# Designing an antibody Fv against an Aerococcus helix-turn-helix regulator

Where a helix ends and turns into a loop, backbone carbonyls are left without their usual hydrogen-bond partners. This site sets such a helix end among greasy side chains and charges of both signs, so a binder must cover the nonpolar surface without stranding polar groups. The target is a helix-turn-helix transcriptional regulator from Aerococcus, possibly a single domain of it. All structures and outcomes here are model predictions, and experiments might show different effects on binding.

Target sequence: MDHLSNLISMNKYYMIRLFSEAFSASPIDYLIKVRIDKTKQLLKATNFSISHVGKLVGFGSASYFSKMFKRLNGISPSQYRKEHSQDNKGNN

Starting Fv: VH: EVQLVESGGGLVRPGRSLRLSCTVSGFTFSNYHMSWVRQAPGKGLEWISFIRSKSYLETKEYAASVKGRFTISRDDSKNIAYLQMNSLKTEDTAVYYCTRVSPLIKLSGVLYWSDVWGQGTTVTVSS VL: DIQMTQSPSSLSASVGDRVTITCRTSQDIRRGLAWYQQKPGKAPKLLIFDASRLHTGVPSRFSGSGSGTVFTLTISSLQPEDFAAYYCQQNYEFPLTFGQGTRLEIK

Predicted structure:
Amino acid sequence: MDHLSNLISMNKYYMIRLFSEAFSASPIDYLIKVRIDKTKQLLKATNFSISHVGKLVGFGSASYFSKMFKRLNGISPSQYRKEHSQDNKGNN
Amino acid sequence: EVQLVESGGGLVRPGRSLRLSCTVSGFTFSNYHMSWVRQAPGKGLEWISFIRSKSYLETKEYAASVKGRFTISRDDSKNIAYLQMNSLKTEDTAVYYCTRVSPLIKLSGVLYWSDVWGQGTTVTVSS
Amino acid sequence: DIQMTQSPSSLSASVGDRVTITCRTSQDIRRGLAWYQQKPGKAPKLLIFDASRLHTGVPSRFSGSGSGTVFTLTISSLQPEDFAAYYCQQNYEFPLTFGQGTRLEIK
Repeated sequence: MDHLSNLISMNKYYMIRLFSEAFSASPIDYLIKVRIDKTKQLLKATNFSISHVGKLVGFGSASYFSKMFKRLNGISPSQYRKEHSQDNKGNN
Repeated sequence: EVQLVESGGGLVRPGRSLRLSCTVSGFTFSNYHMSWVRQAPGKGLEWISFIRSKSYLETKEYAASVKGRFTISRDDSKNIAYLQMNSLKTEDTAVYYCTRVSPLIKLSGVLYWSDVWGQGTTVTVSS
Repeated sequence: DIQMTQSPSSLSASVGDRVTITCRTSQDIRRGLAWYQQKPGKAPKLLIFDASRLHTGVPSRFSGSGSGTVFTLTISSLQPEDFAAYYCQQNYEFPLTFGQGTRLEIK
């Protein structure tokens, strides 16, 4: 109970911190860079759906998240996961 | 002081190749995207190529007018961006500017703009 | 590709005049528009990004407005140093197309 509650609190706290930093006007580039780095970590380390990853980092729709990720990185989130997570063959 | 200096322009015949260099100083080059924009004599600006920073996988974008003929690249250790121009045509005659690109990153989208420009190098493609 | 049409293509105005240049886009680009100034024989300089935000060091007489498909650059009181060509550029999607330019001459 305490370990699970602590883990849930850490993940929720991180998401609240990301949301709070999004309302801070400056430095915007640093905030978004941190979120993109976290997105890449989630894509490599988890089997969360692309849609779920997008929502965790604050995007309102999966299609918008995928478009923005591809615009920033030049490749889609799924292509990034495929190139960086070949050993991570888990479920979808 | 932020500076971008283009070099490698000149007079070449159609079908030949030329490589432009953009030497940068005064900022951490590896953190920035780079772009090439050209301007034909008496004409407007044409965006032609873009390369992302290392943090964004150094991926590349091209205008249709140059895709397959031109290659953008960068060497972060030397602070140089390049434009390899193959199969040059007379319509490639222009002043070529390298630009530093600062993205405006918003939750609603990503906006790219060229916040620093070099003085340009002239490429003339003529028989 | 997103087509960018500036109007007018050229204009002459006097010092102190209010000048407006319009950029129309072939599709909705939200606020993904920048304005550049290019003086004769010089490289372009960024004036405005995100449709309405002034780049560092740009005089407050310059302003940008609009969203979607119609955008304007306004110079509220024209100065002699404002003689230049002006370009809009969309940066909503690749390729990052420019307008054809507007040449501003000072009488």

Binder residues carry H: for the heavy chain or L: for the light chain, and target residues have no prefix. Numbering is sequential along each chain and follows no antibody scheme.

In the starting model, CDR-H2 lies against L72, N73 and the loop beyond, CDR-H3 covers I32, R71 and L72, and CDR-L3 reaches R71. Each variant is built on and compared with the reference, the best design so far.

## 1. H:L104S

H:L104S, in CDR-H3, performs on a par with the reference in silico. The leucine only grazes D29, and the serine makes no lasting contact. A small polar side chain probably costs little because the leucine contributes little. The substitution is not kept.

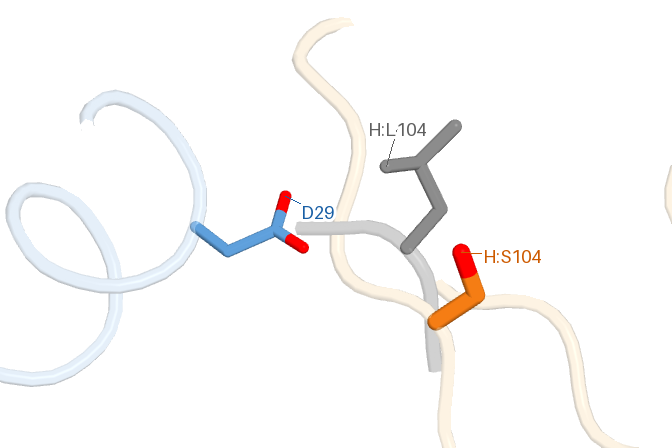
H:L104S beside target D29, with the old side chain in gray, the new one in orange and target residues in blue. In every panel, a dashed line is a polar contact in that particular model; the discussion ignores those that don't recur across predictions.

## 2. H:Y112D

The CDR-H3 variant H:Y112D underperforms in silico. The tyrosine lies against R71 and hydrogen-bonds to its backbone, whereas the aspartate has no stable contact. H:V110 and L:N91 also lose their hydrogen bonds to R71, and H:V110 leaves L72, although H:L104 picks up A25. An acid might seem a natural partner for arginine, but this one appears too short to replace the ring and its hydroxyl. The tyrosine stays.

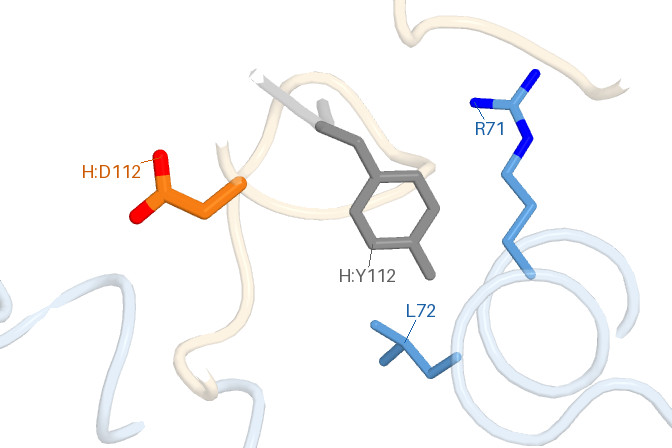
H:Y112D with target R71 and L72.

## 3. H:I105R

With H:I105R in CDR-H3, the design underperforms in silico. The isoleucine rests on I32 and L72. Arginine keeps those contacts, extends to K33, and forms a salt bridge and hydrogen bonds with D29. These gains do not explain the result. One possibility is that placing a charge against a nonpolar patch costs more than the salt bridge repays. The reference is unchanged.

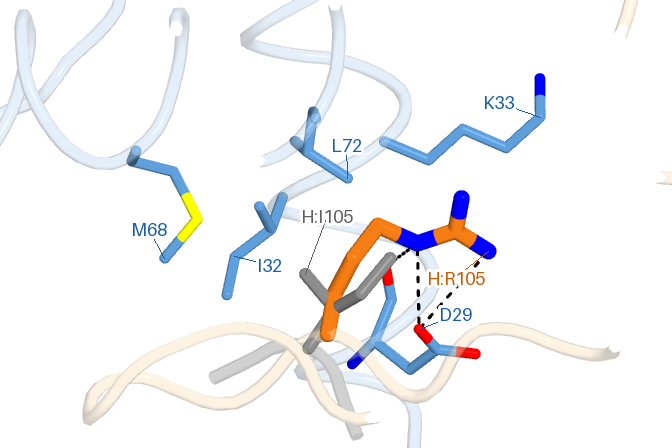
H:I105R among target D29, I32, K33, M68 and L72.

## 4. H:R52K, H:I105V and L:N91S

Combining H:R52K, H:I105V and L:N91S gives a variant that underperforms by a wide margin in silico. In the reference, H:R52 of CDR-H2 hydrogen-bonds to the backbone of R71 and L72 and leans on N73. H:I105 covers I32 and L72, and the backbone of L:N91 in CDR-L3 bonds to R71. The variant cannot be placed reliably on the target, so its contacts are unknown. This result alone cannot single out a cause, and all three substitutions are dropped.

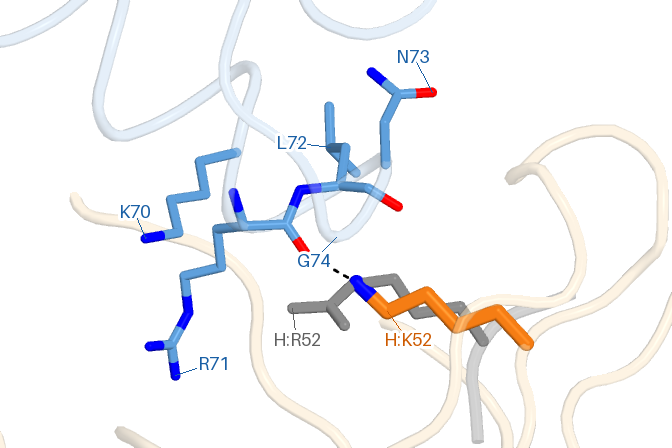
H:R52K near target K70, R71, L72, N73 and G74.

## 5. H:L107F

H:L107F in CDR-H3 comes out level with the reference in silico. The leucine skims I32, Y64 and M68. Phenylalanine settles against I32 and Y64, and its backbone hydrogen-bonds to Y64. The surface seems to have room for a ring, yet the closer fit brings no predicted advantage, and leucine remains.

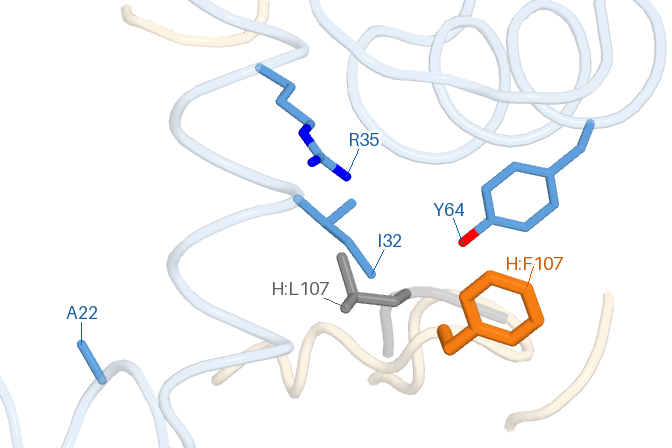
H:L107F with target A22, I32, R35 and Y64.

## 6. H:Y56W

In CDR-H2, H:Y56W matches the reference in silico. Tryptophan preserves the tyrosine's contacts with L72 and N73 and spreads onto K33 and I36. Either ring may be enough to cover the helix end, with the extra reach adding little. The substitution is not carried forward.

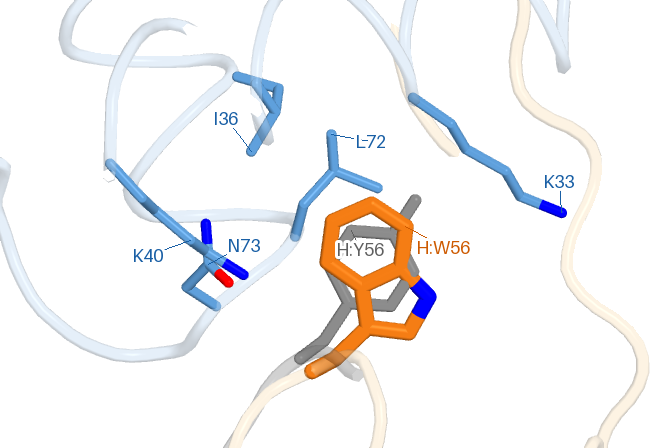
H:Y56W against target K33, I36, K40, L72 and N73.

## 7. H:S108Y, H:G109P and L:N91D

The variant carrying H:S108Y, H:G109P and L:N91D underperforms in silico. In CDR-H3, H:Y108 reaches Y64 where serine had no firm contact, but H:P109 loses the glycine's faint touch on M68. L:D91 lacks the asparagine's backbone hydrogen bond to R71, and H:T59 slips off G74. Proline may force an awkward bend on the loop, though the three effects cannot be separated. None is kept.

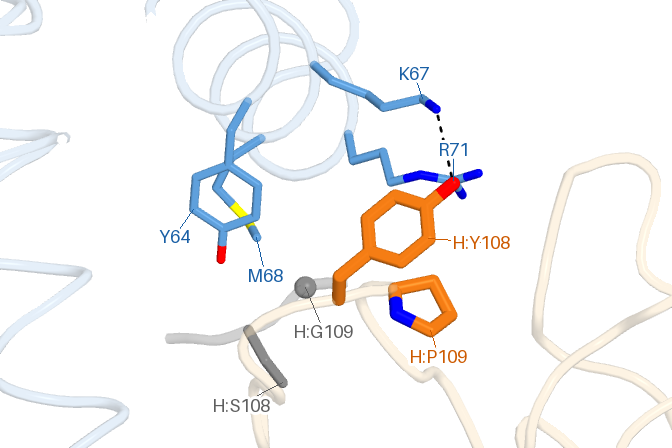
H:S108Y and H:G109P near target Y64, K67, M68 and R71.

## 8. H:L57I, H:S108G and H:Y112F

Together, H:L57I, H:S108G and H:Y112F underperform in silico. H:I57 in CDR-H2 covers N73, I75 and Y80 just as leucine does, and H:G108 gains only a brush with Y64. H:F112 still lies on R71 but has no hydroxyl to bond to its backbone. That loss is a plausible cause and agrees with variant 2, although it is not isolated here. The reference stands.

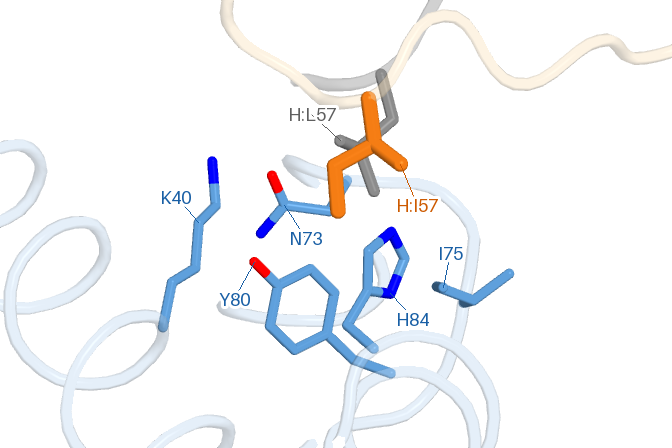
H:L57I with target K40, N73, I75, Y80 and H84.

## 9. H:R52K

On its own, H:R52K underperforms severely in silico. The arginine's hydrogen bonds to the backbone of R71 and L72 give way to a model with no dependable binding position. Lysine keeps the positive charge, so charge alone seems insufficient. The flat guanidinium of arginine can donate to neighbouring carbonyls at once, in a geometry that lysine probably cannot reproduce. This substitution could account for variant 4 by itself, and it is discarded.

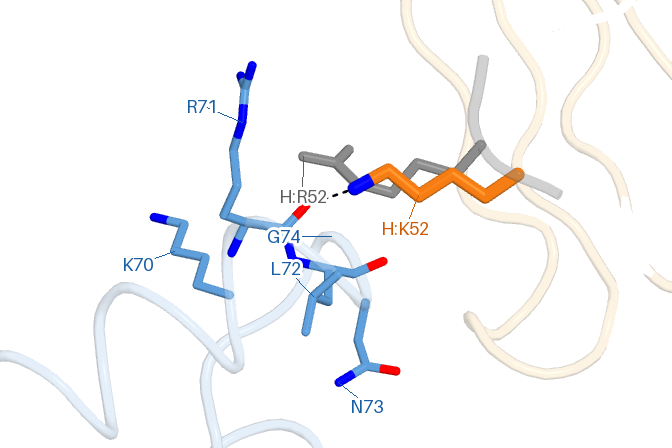
H:R52K at target K70, R71, L72, N73 and G74.

## 10. H:I105V, H:L107M and L:Y92P

The combination of H:I105V, H:L107M and L:Y92P holds even with the reference in silico. H:V105 keeps I32, gives up L72, and gains contact with D29, including a hydrogen bond from its own backbone. H:M107 replaces the leucine's glancing contacts with packing on I28 and a backbone hydrogen bond to Y64. In CDR-L3, L:P92 retains the backbone bond to R71, which suggests that this bond does not need the tyrosine ring. The set is tolerated but not adopted.

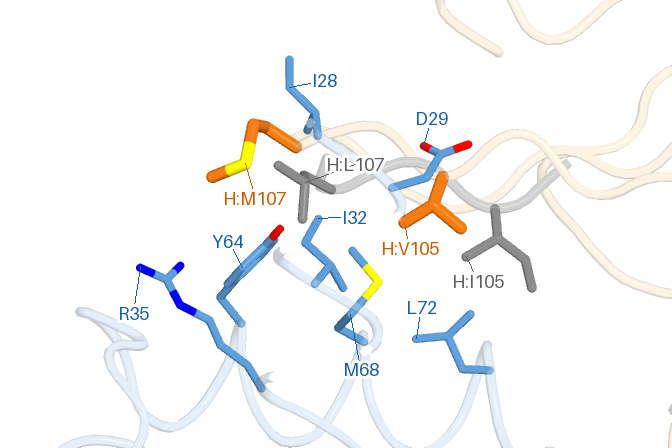
H:I105V and H:L107M with target I28, D29, I32, R35, Y64, M68 and L72.

## 11. H:P103M, H:K106H and L:N91D

Introducing H:P103M, H:K106H and L:N91D yields a variant that outperforms the reference in silico. In CDR-H3, H:M103 reaches L72, where proline made no lasting contact. H:H106 stays peripheral, brushing D29 and Y64 as well as the I32 and M68 that lysine grazed. L:D91 keeps the backbone hydrogen bond to R71, so its loss in variant 7 depends on context.

Better cover of L72 could help, as could a less positive binder facing R71, but no substitution can take the credit alone. All three enter the new reference.

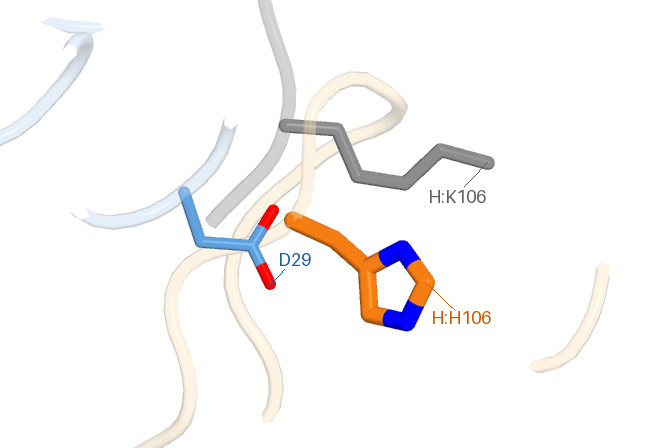
H:K106H beside target D29.

## 12. L:Y92D

Adding L:Y92D to CDR-L3 produces a design that outperforms the reference in silico. The aspartate makes the same backbone hydrogen bond to R71 as the tyrosine. The differences appear in CDR-H3, where H:I105 gains a backbone hydrogen bond to D29, both H:I105 and H:V110 settle onto M68, and H:L107 leaves I32. Negative charge near K67 and R71 may help seat the Fv, although no salt bridge is seen. L:Y92D is carried forward.

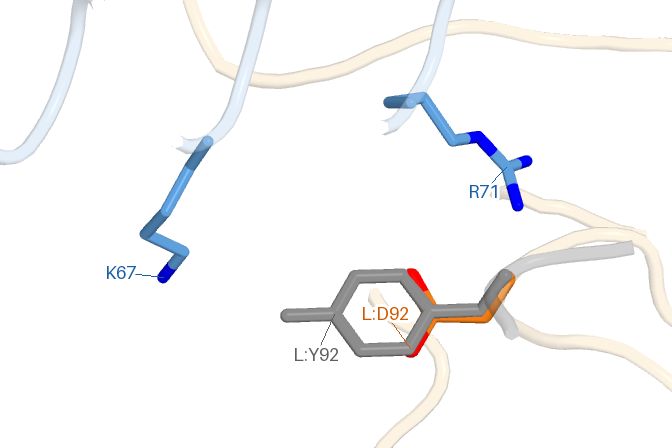
L:Y92D near target K67 and R71.

## 13. H:S55R

In silico, the CDR-H2 variant H:S55R outperforms the reference. Serine contributes only a backbone hydrogen bond to K40. Arginine keeps that bond, runs along K33 and forms a salt bridge with D37. Unlike the arginine in variant 3, it adds a charge pair without replacing a nonpolar contact, which may explain the different outcome. This variant becomes the reference.

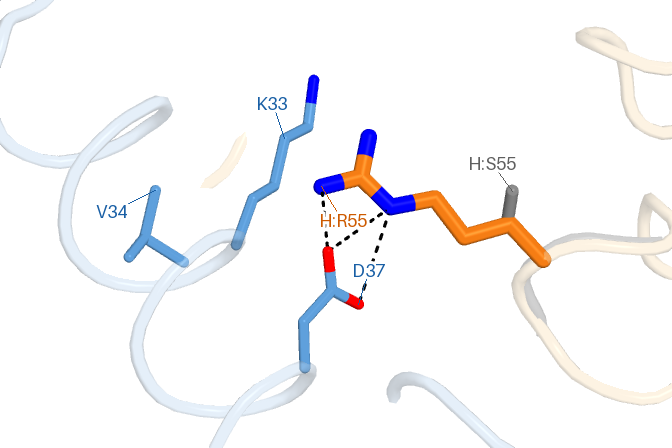
H:S55R with target K33, V34 and D37.

## 14. H:G109M

H:G109M, in CDR-H3, underperforms in silico. Glycine lightly touches M68, while methionine finds no stable partner. H:L104 loses D29, and H:I105 loses both its hydrogen bond to D29 and its contact with M68. The loop may need the conformational freedom of glycine, a reading that also fits the proline in variant 7. Glycine is retained.

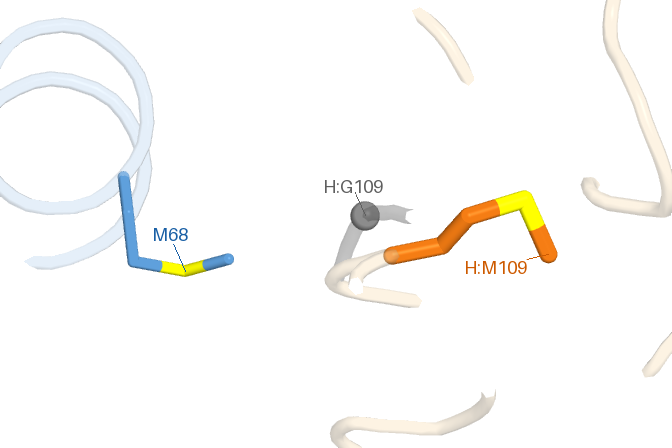
H:G109M beside target M68.

## 15. H:T59Y

The design with H:T59Y in CDR-H2 underperforms sharply in silico. Threonine sits against N73 and hydrogen-bonds to its backbone, but with tyrosine no credible arrangement of the complex emerges. The ring probably holds its hydroxyl too far out to make that bond and may crowd the target's turn. The substitution is rejected.

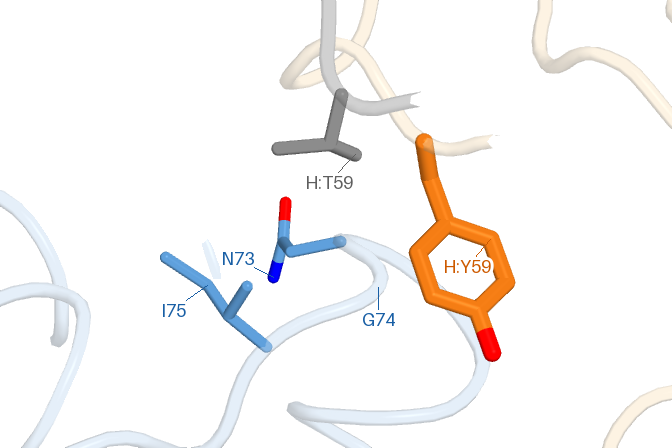
H:T59Y with target N73, G74 and I75.

## 16. H:R52N

H:R52N underperforms heavily in silico. Arginine bonds to the backbone of R71 and L72 and rests on N73, whereas the asparagine variant has no reliable placement. Asparagine can donate hydrogen bonds but is much shorter. Taken with the lysine result, this suggests that the helix end needs both the reach and the guanidinium of arginine, which stays.

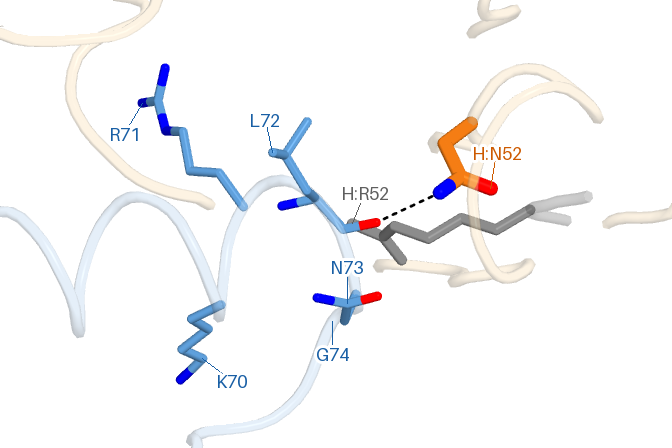
H:R52N near target K70, R71, L72, N73 and G74.

## The resulting design

The best design is variant 13, which carries H:S55R, H:P103M, H:K106H, L:N91D and L:Y92D. It far outperforms the starting Fv in silico, and its interface is predicted with confidence.

Final Fv: VH: EVQLVESGGGLVRPGRSLRLSCTVSGFTFSNYHMSWVRQAPGKGLEWISFIRSKRYLETKEYAASVKGRFTISRDDSKNIAYLQMNSLKTEDTAVYYCTRVSMLIHLSGVLYWSDVWGQGTTVTVSS VL: DIQMTQSPSSLSASVGDRVTITCRTSQDIRRGLAWYQQKPGKAPKLLIFDASRLHTGVPSRFSGSGSGTVFTLTISSLQPEDFAAYYCQQDDEFPLTFGQGTRLEIK

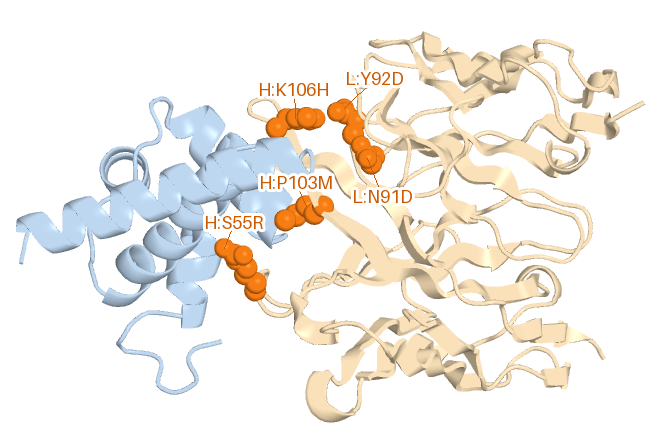
The whole final complex, with the target in pale blue, the binder in pale orange and side chains that differ from the start as orange spheres.

## What this target wants from a binder

Above all, the predictions favor hydrogen-bond donors fitted to the backbone of R71, L72 and N73: arginine at H:52, threonine at H:59 and tyrosine at H:112. The backbones of H:V110, L:D91 and L:D92 hold R71 as well.

Around these anchors, the models favor nonpolar cover of I32, M68 and L72, shared among H:M103, H:I105 and H:V110, with an aromatic at H:56 and an aliphatic side chain at H:57. Charge is predicted to help in particular places, namely arginine at H:55 opposite D37 and aspartate at L:92 near R71. H:104 and H:107 appear more permissive.

The predictions argue against replacing H:R52, even with lysine, and against a large ring at H:59, aspartate at H:112, arginine at H:105 or giving up glycine at H:109. Extra contacts alone are no guarantee of stronger predicted binding.